An arginine on one helix of the target, a Cro/C1-type HTH DNA-binding domain protein, offers a partner three things at once: a positive charge, a long side chain to lean against, and a backbone open to hydrogen bonding. Facing it is our binder, a nanobody of 117 residues.

Target sequence: MMIVCKLGNILKRRGIKVSTLARGTGISRTTITSLVRGHSNGVQYDTLSSLCKYLNVSIDMIFEEVDTSNAISVEKLIRELIDNSHYANNKVRIKNLNGEEIGIYKFSTLENGDVEITIGNKE

Starting nanobody: EVQLVESGGGLVQTGGSLRLSCTASGSNVNFLLMGWYRQVPGTQYELVAGITRNGIAIYEDSVKGRFTISRDNAKNTLYLQMNSLKPEDTGMYYCAGDQPGKEYLSWGQGTQVTVSS

Every structure here is computed, and every effect on binding is a judgement from the modelled interface, not a measurement. Numbering runs sequentially along each chain, without an antibody scheme.

That arginine is target Arg14. At the start, binder Tyr37 hydrogen-bonds to its backbone, and binder Asp98 forms salt bridges with both it and target Arg13. The nanobody's CDR1 loop meets target Asn56 and Met61, while CDR2 lies against target Lys53, Tyr54 and Asn56. Each step makes one mutation in the best binder so far, the incumbent.

## Step 1: Asparagine at 53

Would you expect p.Arg53Asn, in CDR2, to improve, impair or maintain binding?

Result: It likely maintains predicted binding.

Binder Arg53 only grazes target Asn56, whereas asparagine hydrogen-bonds to it. The bond brings no clear gain, perhaps because it merely replaces bonds to water. The starting design remains the incumbent.

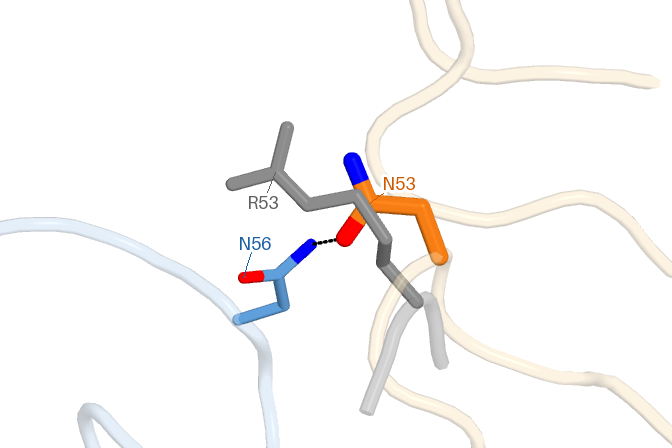
The p.Arg53Asn mutation beside target Asn56, with the old side chain gray, the new one orange and the target blue. These views use one predicted model apiece and draw its polar contacts as dashes; some don't hold up in repeat predictions, and the text doesn't count them.

## Step 2: Leucine at 58

Is the CDR2 variant p.Ile58Leu predicted to bind more strongly?

Result: No, it is predicted to bind more weakly.

Isoleucine rests on target Tyr54. Leucine keeps that contact and adds target Ile16, but binder Leu47 loses its own contact with Ile16. Moving the side chain's branch may disturb neighbouring packing, and isoleucine stays.

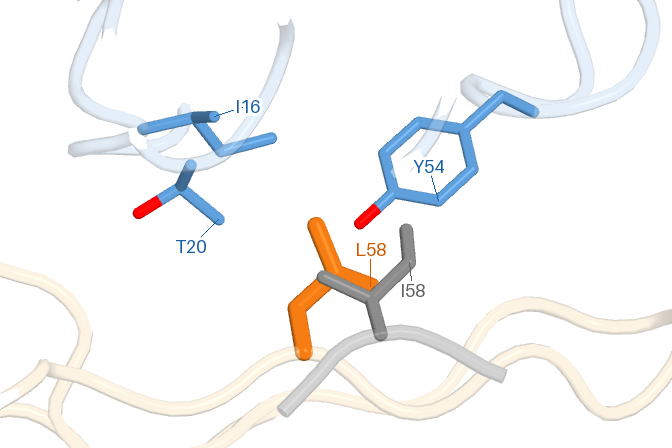
The p.Ile58Leu mutation with target Ile16, Thr20 and Tyr54.

## Step 3: Glutamine at 103

How would you sum up the effect of p.Glu103Gln, in CDR3?

Result: Essentially unaltered binding is predicted.

Removing the charge gives up a salt bridge with target Arg79, and the glutamine settles against target Asp83. That bridge seems dispensable, or else the new contact compensates. The incumbent stands.

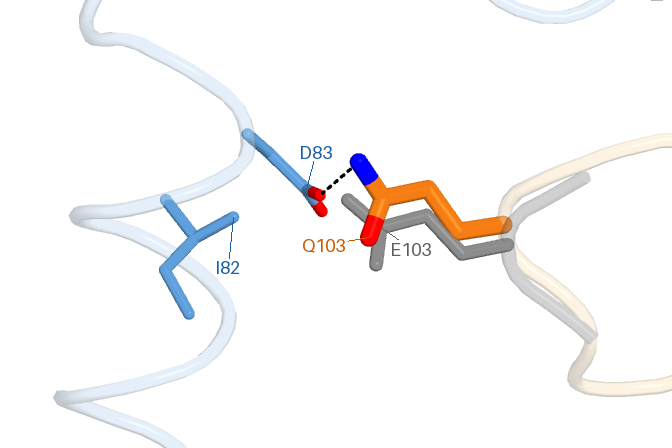
The p.Glu103Gln mutation with target Ile82 and Asp83, the old binder overlaid on the new pose.

## Step 4: Proline at 103

Does p.Glu103Pro help binding, harm it or leave it alone?

Result: In the model, it leaves binding about the same.

Proline also forfeits the bridge to target Arg79, and only brushes target Arg13 and Asp83. This again suggests that the Arg79 pairing contributes little. We keep glutamate.

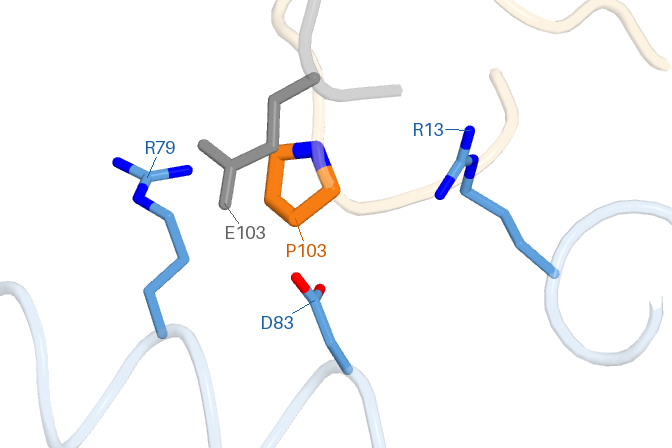
The p.Glu103Pro mutation with target Arg13, Arg79 and Asp83.

## Step 5: Glutamate at 98

Should the CDR3 variant p.Asp98Glu bind more strongly?

Result: Yes, stronger binding is predicted.

Both acids form salt bridges with target Arg13 and Arg14, but glutamate's extra methylene may allow better geometry. Elsewhere, binder Asn54 gains a hydrogen bond to target Asn56, and binder Glu103 comes near the similarly charged target Glu80. This variant becomes the incumbent.

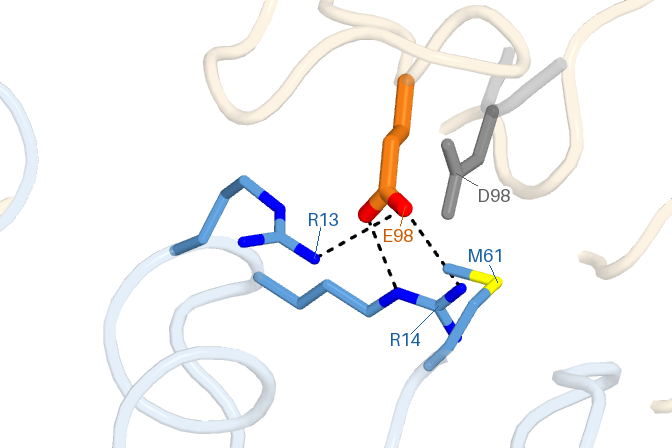
The p.Asp98Glu mutation with target Arg13, Arg14 and Met61.

## Step 6: Arginine at 34

What does p.Met34Arg, in CDR1, mean for binding?

Result: Greatly reduced binding is predicted.

Binder Met34 has no consistent contact with the target, and the variant cannot be placed reliably, so contacts do not explain the loss. This position usually points into a nanobody's core, where a charge could disrupt the fold. Methionine stays.

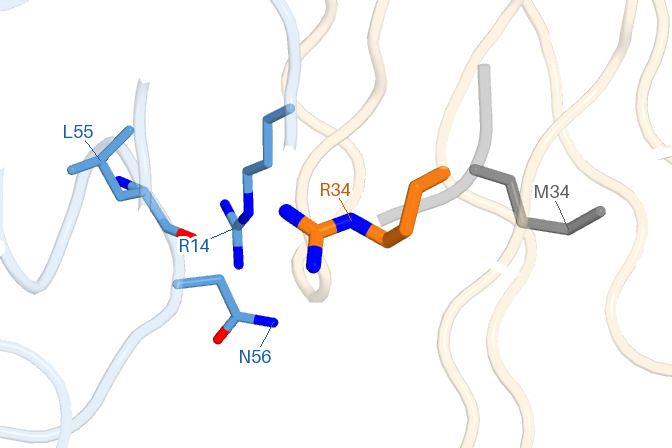
The p.Met34Arg variant overlaid on the earlier pose, with target Arg14, Leu55 and Asn56.

## Step 7: Glutamine at 98

Will p.Glu98Gln improve, impair or maintain binding?

Result: It is expected to impair binding severely.

Glutamine has nearly the shape of glutamate but lacks the charge that pairs with target Arg13 and Arg14. The variant has no dependable bound arrangement, which suggests that this charge anchors the complex. Glu98 is retained.

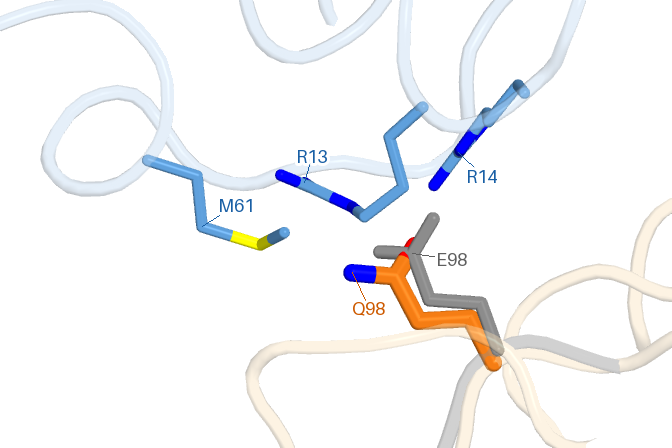
The p.Glu98Gln variant overlaid on the earlier pose, with target Arg13, Arg14 and Met61.

## Step 8: Aspartate at 33

Is the CDR1 variant p.Leu33Asp predicted to bind more tightly?

Result: No, its predicted binding is far weaker.

In the incumbent, binder Leu33 leans on target Arg14. An acid beside an arginine sounds attractive, yet the model finds no convincing complex. The position probably needs nonpolar bulk, and aspartate is costly to strip of water. The mutation is dropped.

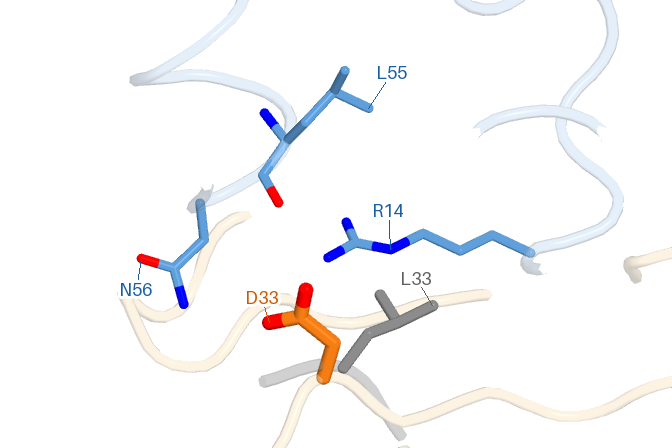
The p.Leu33Asp variant overlaid on the earlier pose, with target Arg14, Leu55 and Asn56.

## Step 9: Proline at 33

What is the consequence of p.Leu33Pro?

Result: Sharply reduced binding, by the prediction.

The binder's placement again becomes uncertain. Proline has less reach toward target Arg14 than leucine, restricts the backbone and lacks an amide hydrogen, any of which could matter. The incumbent is unchanged.

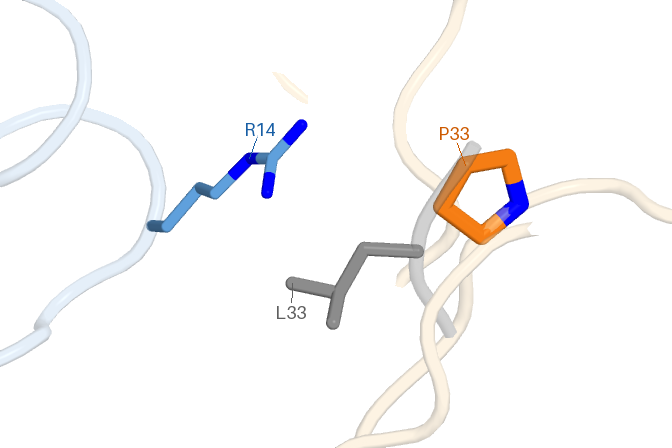
The p.Leu33Pro variant overlaid on the earlier pose, with target Arg14.

## Step 10: Glycine at 53

Does p.Arg53Gly strengthen, weaken or preserve binding?

Result: It is predicted to strengthen binding.

Glycine, like arginine, scarcely meets target Asn56. Next door, binder Asn54 trades its hydrogen bond with Asn56 for packing, while binder Gln44 loses contact with target His86. These changes do not readily explain the gain. Since asparagine at 53 is neutral in step 1, glycine's backbone freedom may matter more than removing the charge. We carry Gly53 forward.

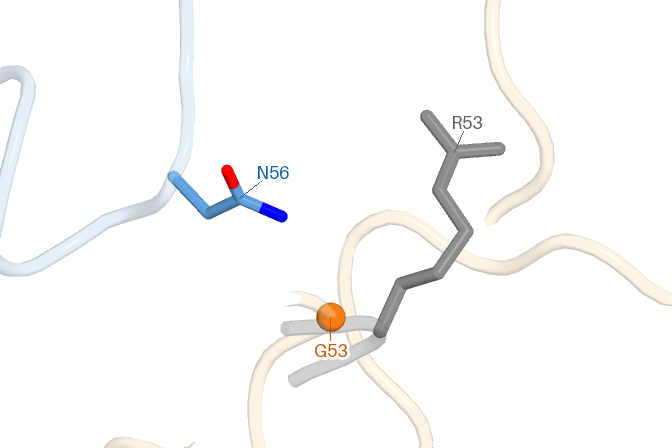
The p.Arg53Gly mutation beside target Asn56.

## Step 11: Tyrosine at 98

Would the p.Glu98Tyr variant hold the target more firmly?

Result: No, its computed binding is much weaker.

A bulky neutral ring replaces the acid that lies against target Arg13 and bridges to both Arg13 and Arg14. No trustworthy pose emerges. As with glutamine, the lost charge is a likely cause, so glutamate stays.

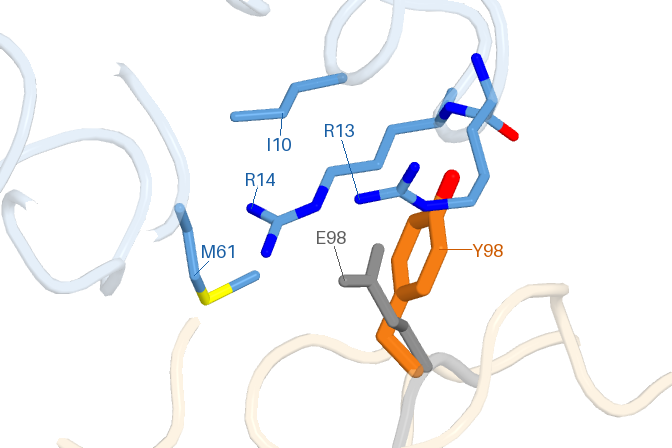
The p.Glu98Tyr variant overlaid on the earlier pose, with target Ile10, Arg13, Arg14 and Met61.

## Step 12: Proline at 103 again

What does p.Glu103Pro do in the present incumbent?

Result: Reduced binding is predicted.

Binder Glu103 now forms a salt bridge with target Lys6, which proline exchanges for a glancing contact with target Arg13. The same mutation is neutral in step 4, so the Lys6 pairing may be worth more than the one with Arg79. Glu103 remains.

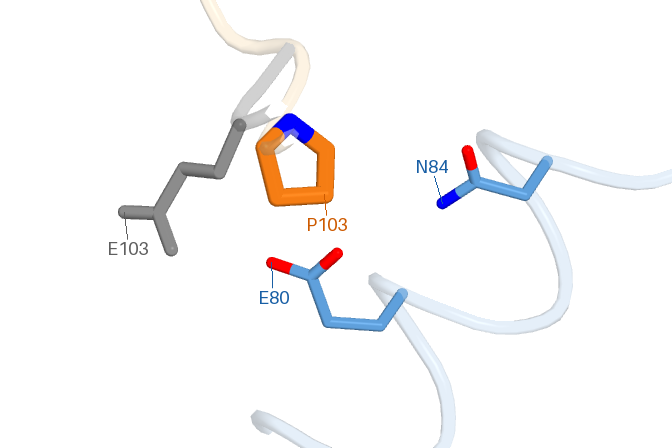
The p.Glu103Pro mutation with target Glu80 and Asn84, the old binder overlaid on the new pose.

## Step 13: Phenylalanine at 33

Do you expect p.Leu33Phe to improve, impair or maintain binding?

Result: It likely improves modelled binding.

Leucine contacts target Arg14, while phenylalanine spans Arg14 and Ile16, and binder Ile58 now reaches Ile16 too. In exchange, binder Glu46 loses its salt bridge with target Lys17, and binder Leu47 loses both its backbone hydrogen bond with target Gly15 and its contact with Ile16. The broad nonpolar face, which neither aspartate nor proline offers, seems to outweigh those losses. This is the new incumbent.

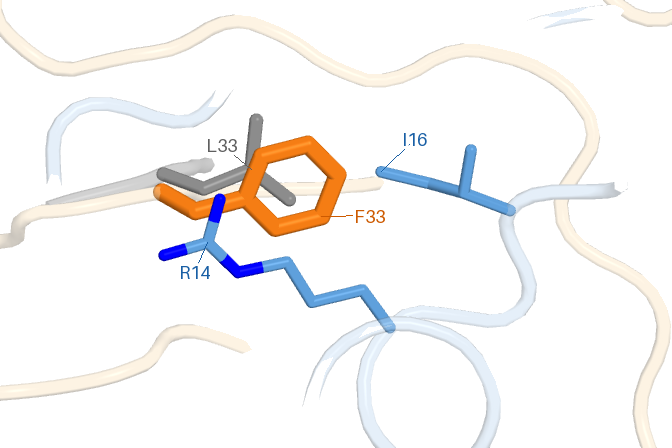
The p.Leu33Phe mutation with target Arg14 and Ile16.

## Step 14: Phenylalanine at 105

Is the CDR3 variant p.Leu105Phe predicted to bind more strongly?

Result: No, it appears weaker in the model.

Leucine sits against target Arg13, and the ring touches both Arg13 and Arg14. The added contact does not account for a loss, though the ring might crowd the arginines that binder Glu98 holds. Leucine stays.

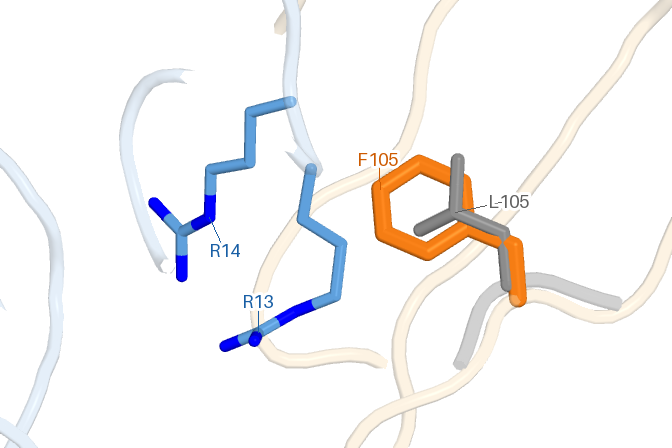
The p.Leu105Phe mutation with target Arg13 and Arg14, the old binder overlaid on the new pose.

## Step 15: Leucine at 58 again

How does p.Ile58Leu affect binding in this incumbent?

Result: Predicted binding is about unaltered.

Both isomers touch target Ile16 and Tyr54, and binder Asn54 gains a hydrogen bond to the backbone of target Lys53. The penalty of step 2 may be absent because binder Leu47 no longer has an Ile16 contact to lose. We keep isoleucine.

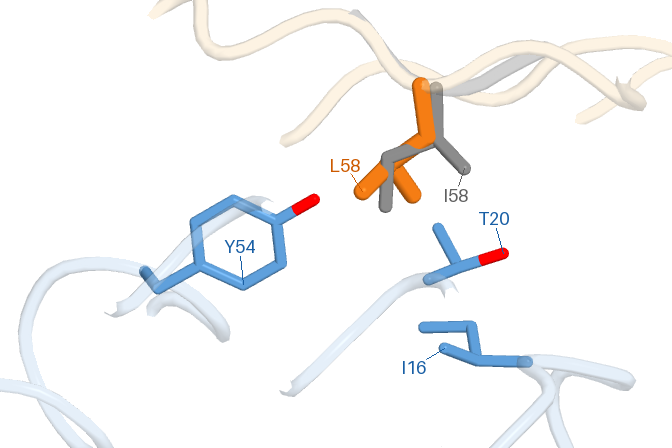
The p.Ile58Leu mutation with target Ile16, Thr20 and Tyr54.

## Step 16: Valine at 58

Will p.Ile58Val raise, lower or maintain affinity?

Result: It is expected to maintain affinity.

The smaller valine keeps target Tyr54 and touches Thr20 in place of Ile16, while binder Thr52 gains contact with target Leu55. This patch seems able to accommodate a slightly smaller aliphatic group. The incumbent stands.

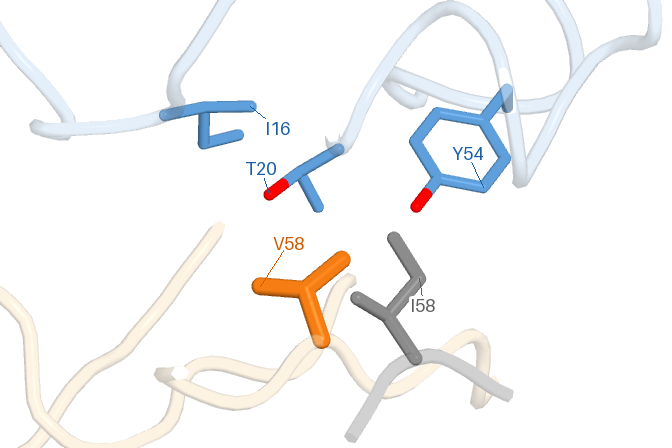
The p.Ile58Val mutation with target Ile16, Thr20 and Tyr54.

## Step 17: Arginine at 56

Should the CDR2 variant p.Ile56Arg bind more tightly?

Result: No, weaker binding is predicted.

Either side chain lies against target Tyr54, so the contacts leave the difference unexplained. A flexible, charged arginine may cover the ring less well, and target Lys53 nearby is also positive. Isoleucine is retained.

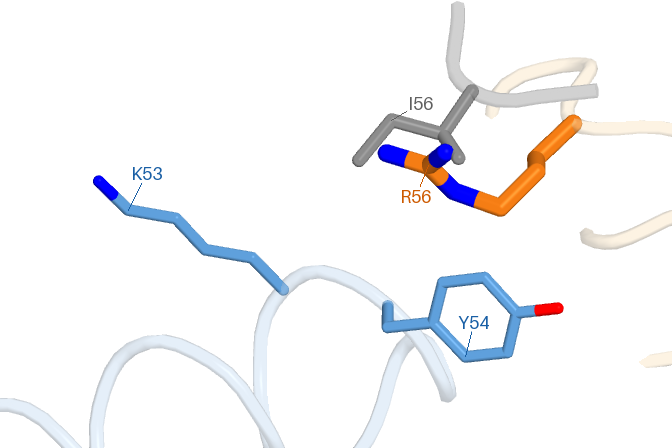
The p.Ile56Arg mutation with target Lys53 and Tyr54.

## Step 18: Asparagine at 98

How would you summarise the effect of p.Glu98Asn?

Result: A large reduction in predicted binding.

Asparagine cannot form glutamate's salt bridges with target Arg13 and Arg14, and the model settles on no reliable complex. Both acids support the interface here while all three neutral replacements fail, which points strongly to charge. Glu98 stays.

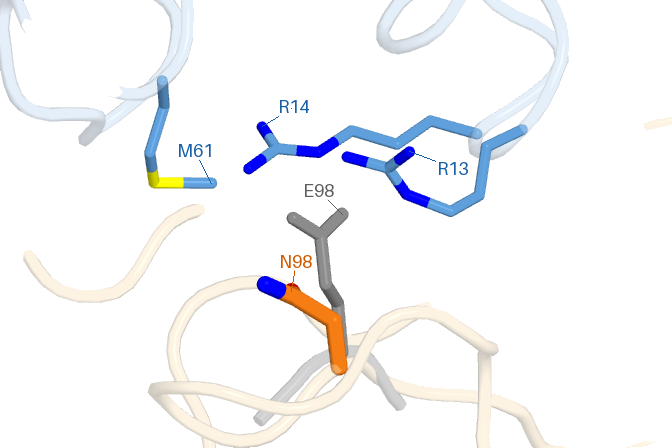
The p.Glu98Asn variant overlaid on the earlier pose, with target Arg13, Arg14 and Met61.

## Step 19: Tryptophan at 104

Does p.Tyr104Trp, in CDR3, improve, impair or maintain binding?

Result: It likely maintains computed binding.

Both rings merely skim target Arg13, so the extra aromatic surface apparently goes unused. Tyrosine remains.

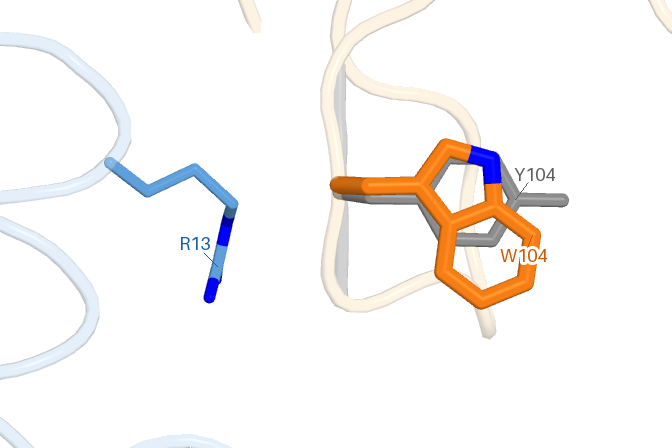
The p.Tyr104Trp mutation beside target Arg13.

## What does this target want?

The best design is p.Leu33Phe + p.Arg53Gly + p.Asp98Glu. It is predicted to bind far better than the start, with a confidently modelled interface.

Final nanobody: EVQLVESGGGLVQTGGSLRLSCTASGSNVNFLFMGWYRQVPGTQYELVAGITGNGIAIYEDSVKGRFTISRDNAKNTLYLQMNSLKPEDTGMYYCAGEQPGKEYLSWGQGTQVTVSS

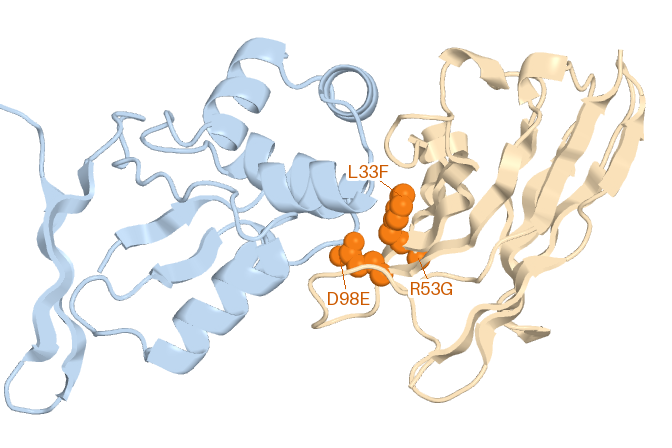
The whole final complex, with the target pale blue, the binder pale orange and the side chains that differ from the start as orange spheres.

Above all, the predictions favor an acid at binder position 98, preferably glutamate, facing target Arg13 and Arg14. Around it they favor phenylalanine at 33, across target Arg14 and Ile16, and leucine over phenylalanine at 105. In CDR2 they favor glycine at 53 and aliphatic side chains against target Tyr54: isoleucine at 56, and isoleucine, leucine or valine at 58 in the final setting. Glutamate at 103 appears useful when it pairs with target Lys6.

Binder Leu32 against target Asn56 and Met61, binder Tyr37 against target Arg14, and binder Asp61 paired with target Arg23 feature in both the starting and final interfaces, although no step tests them.

The predictions argue against a neutral residue at binder position 98, aspartate or proline at 33, and arginine at 34 or 56.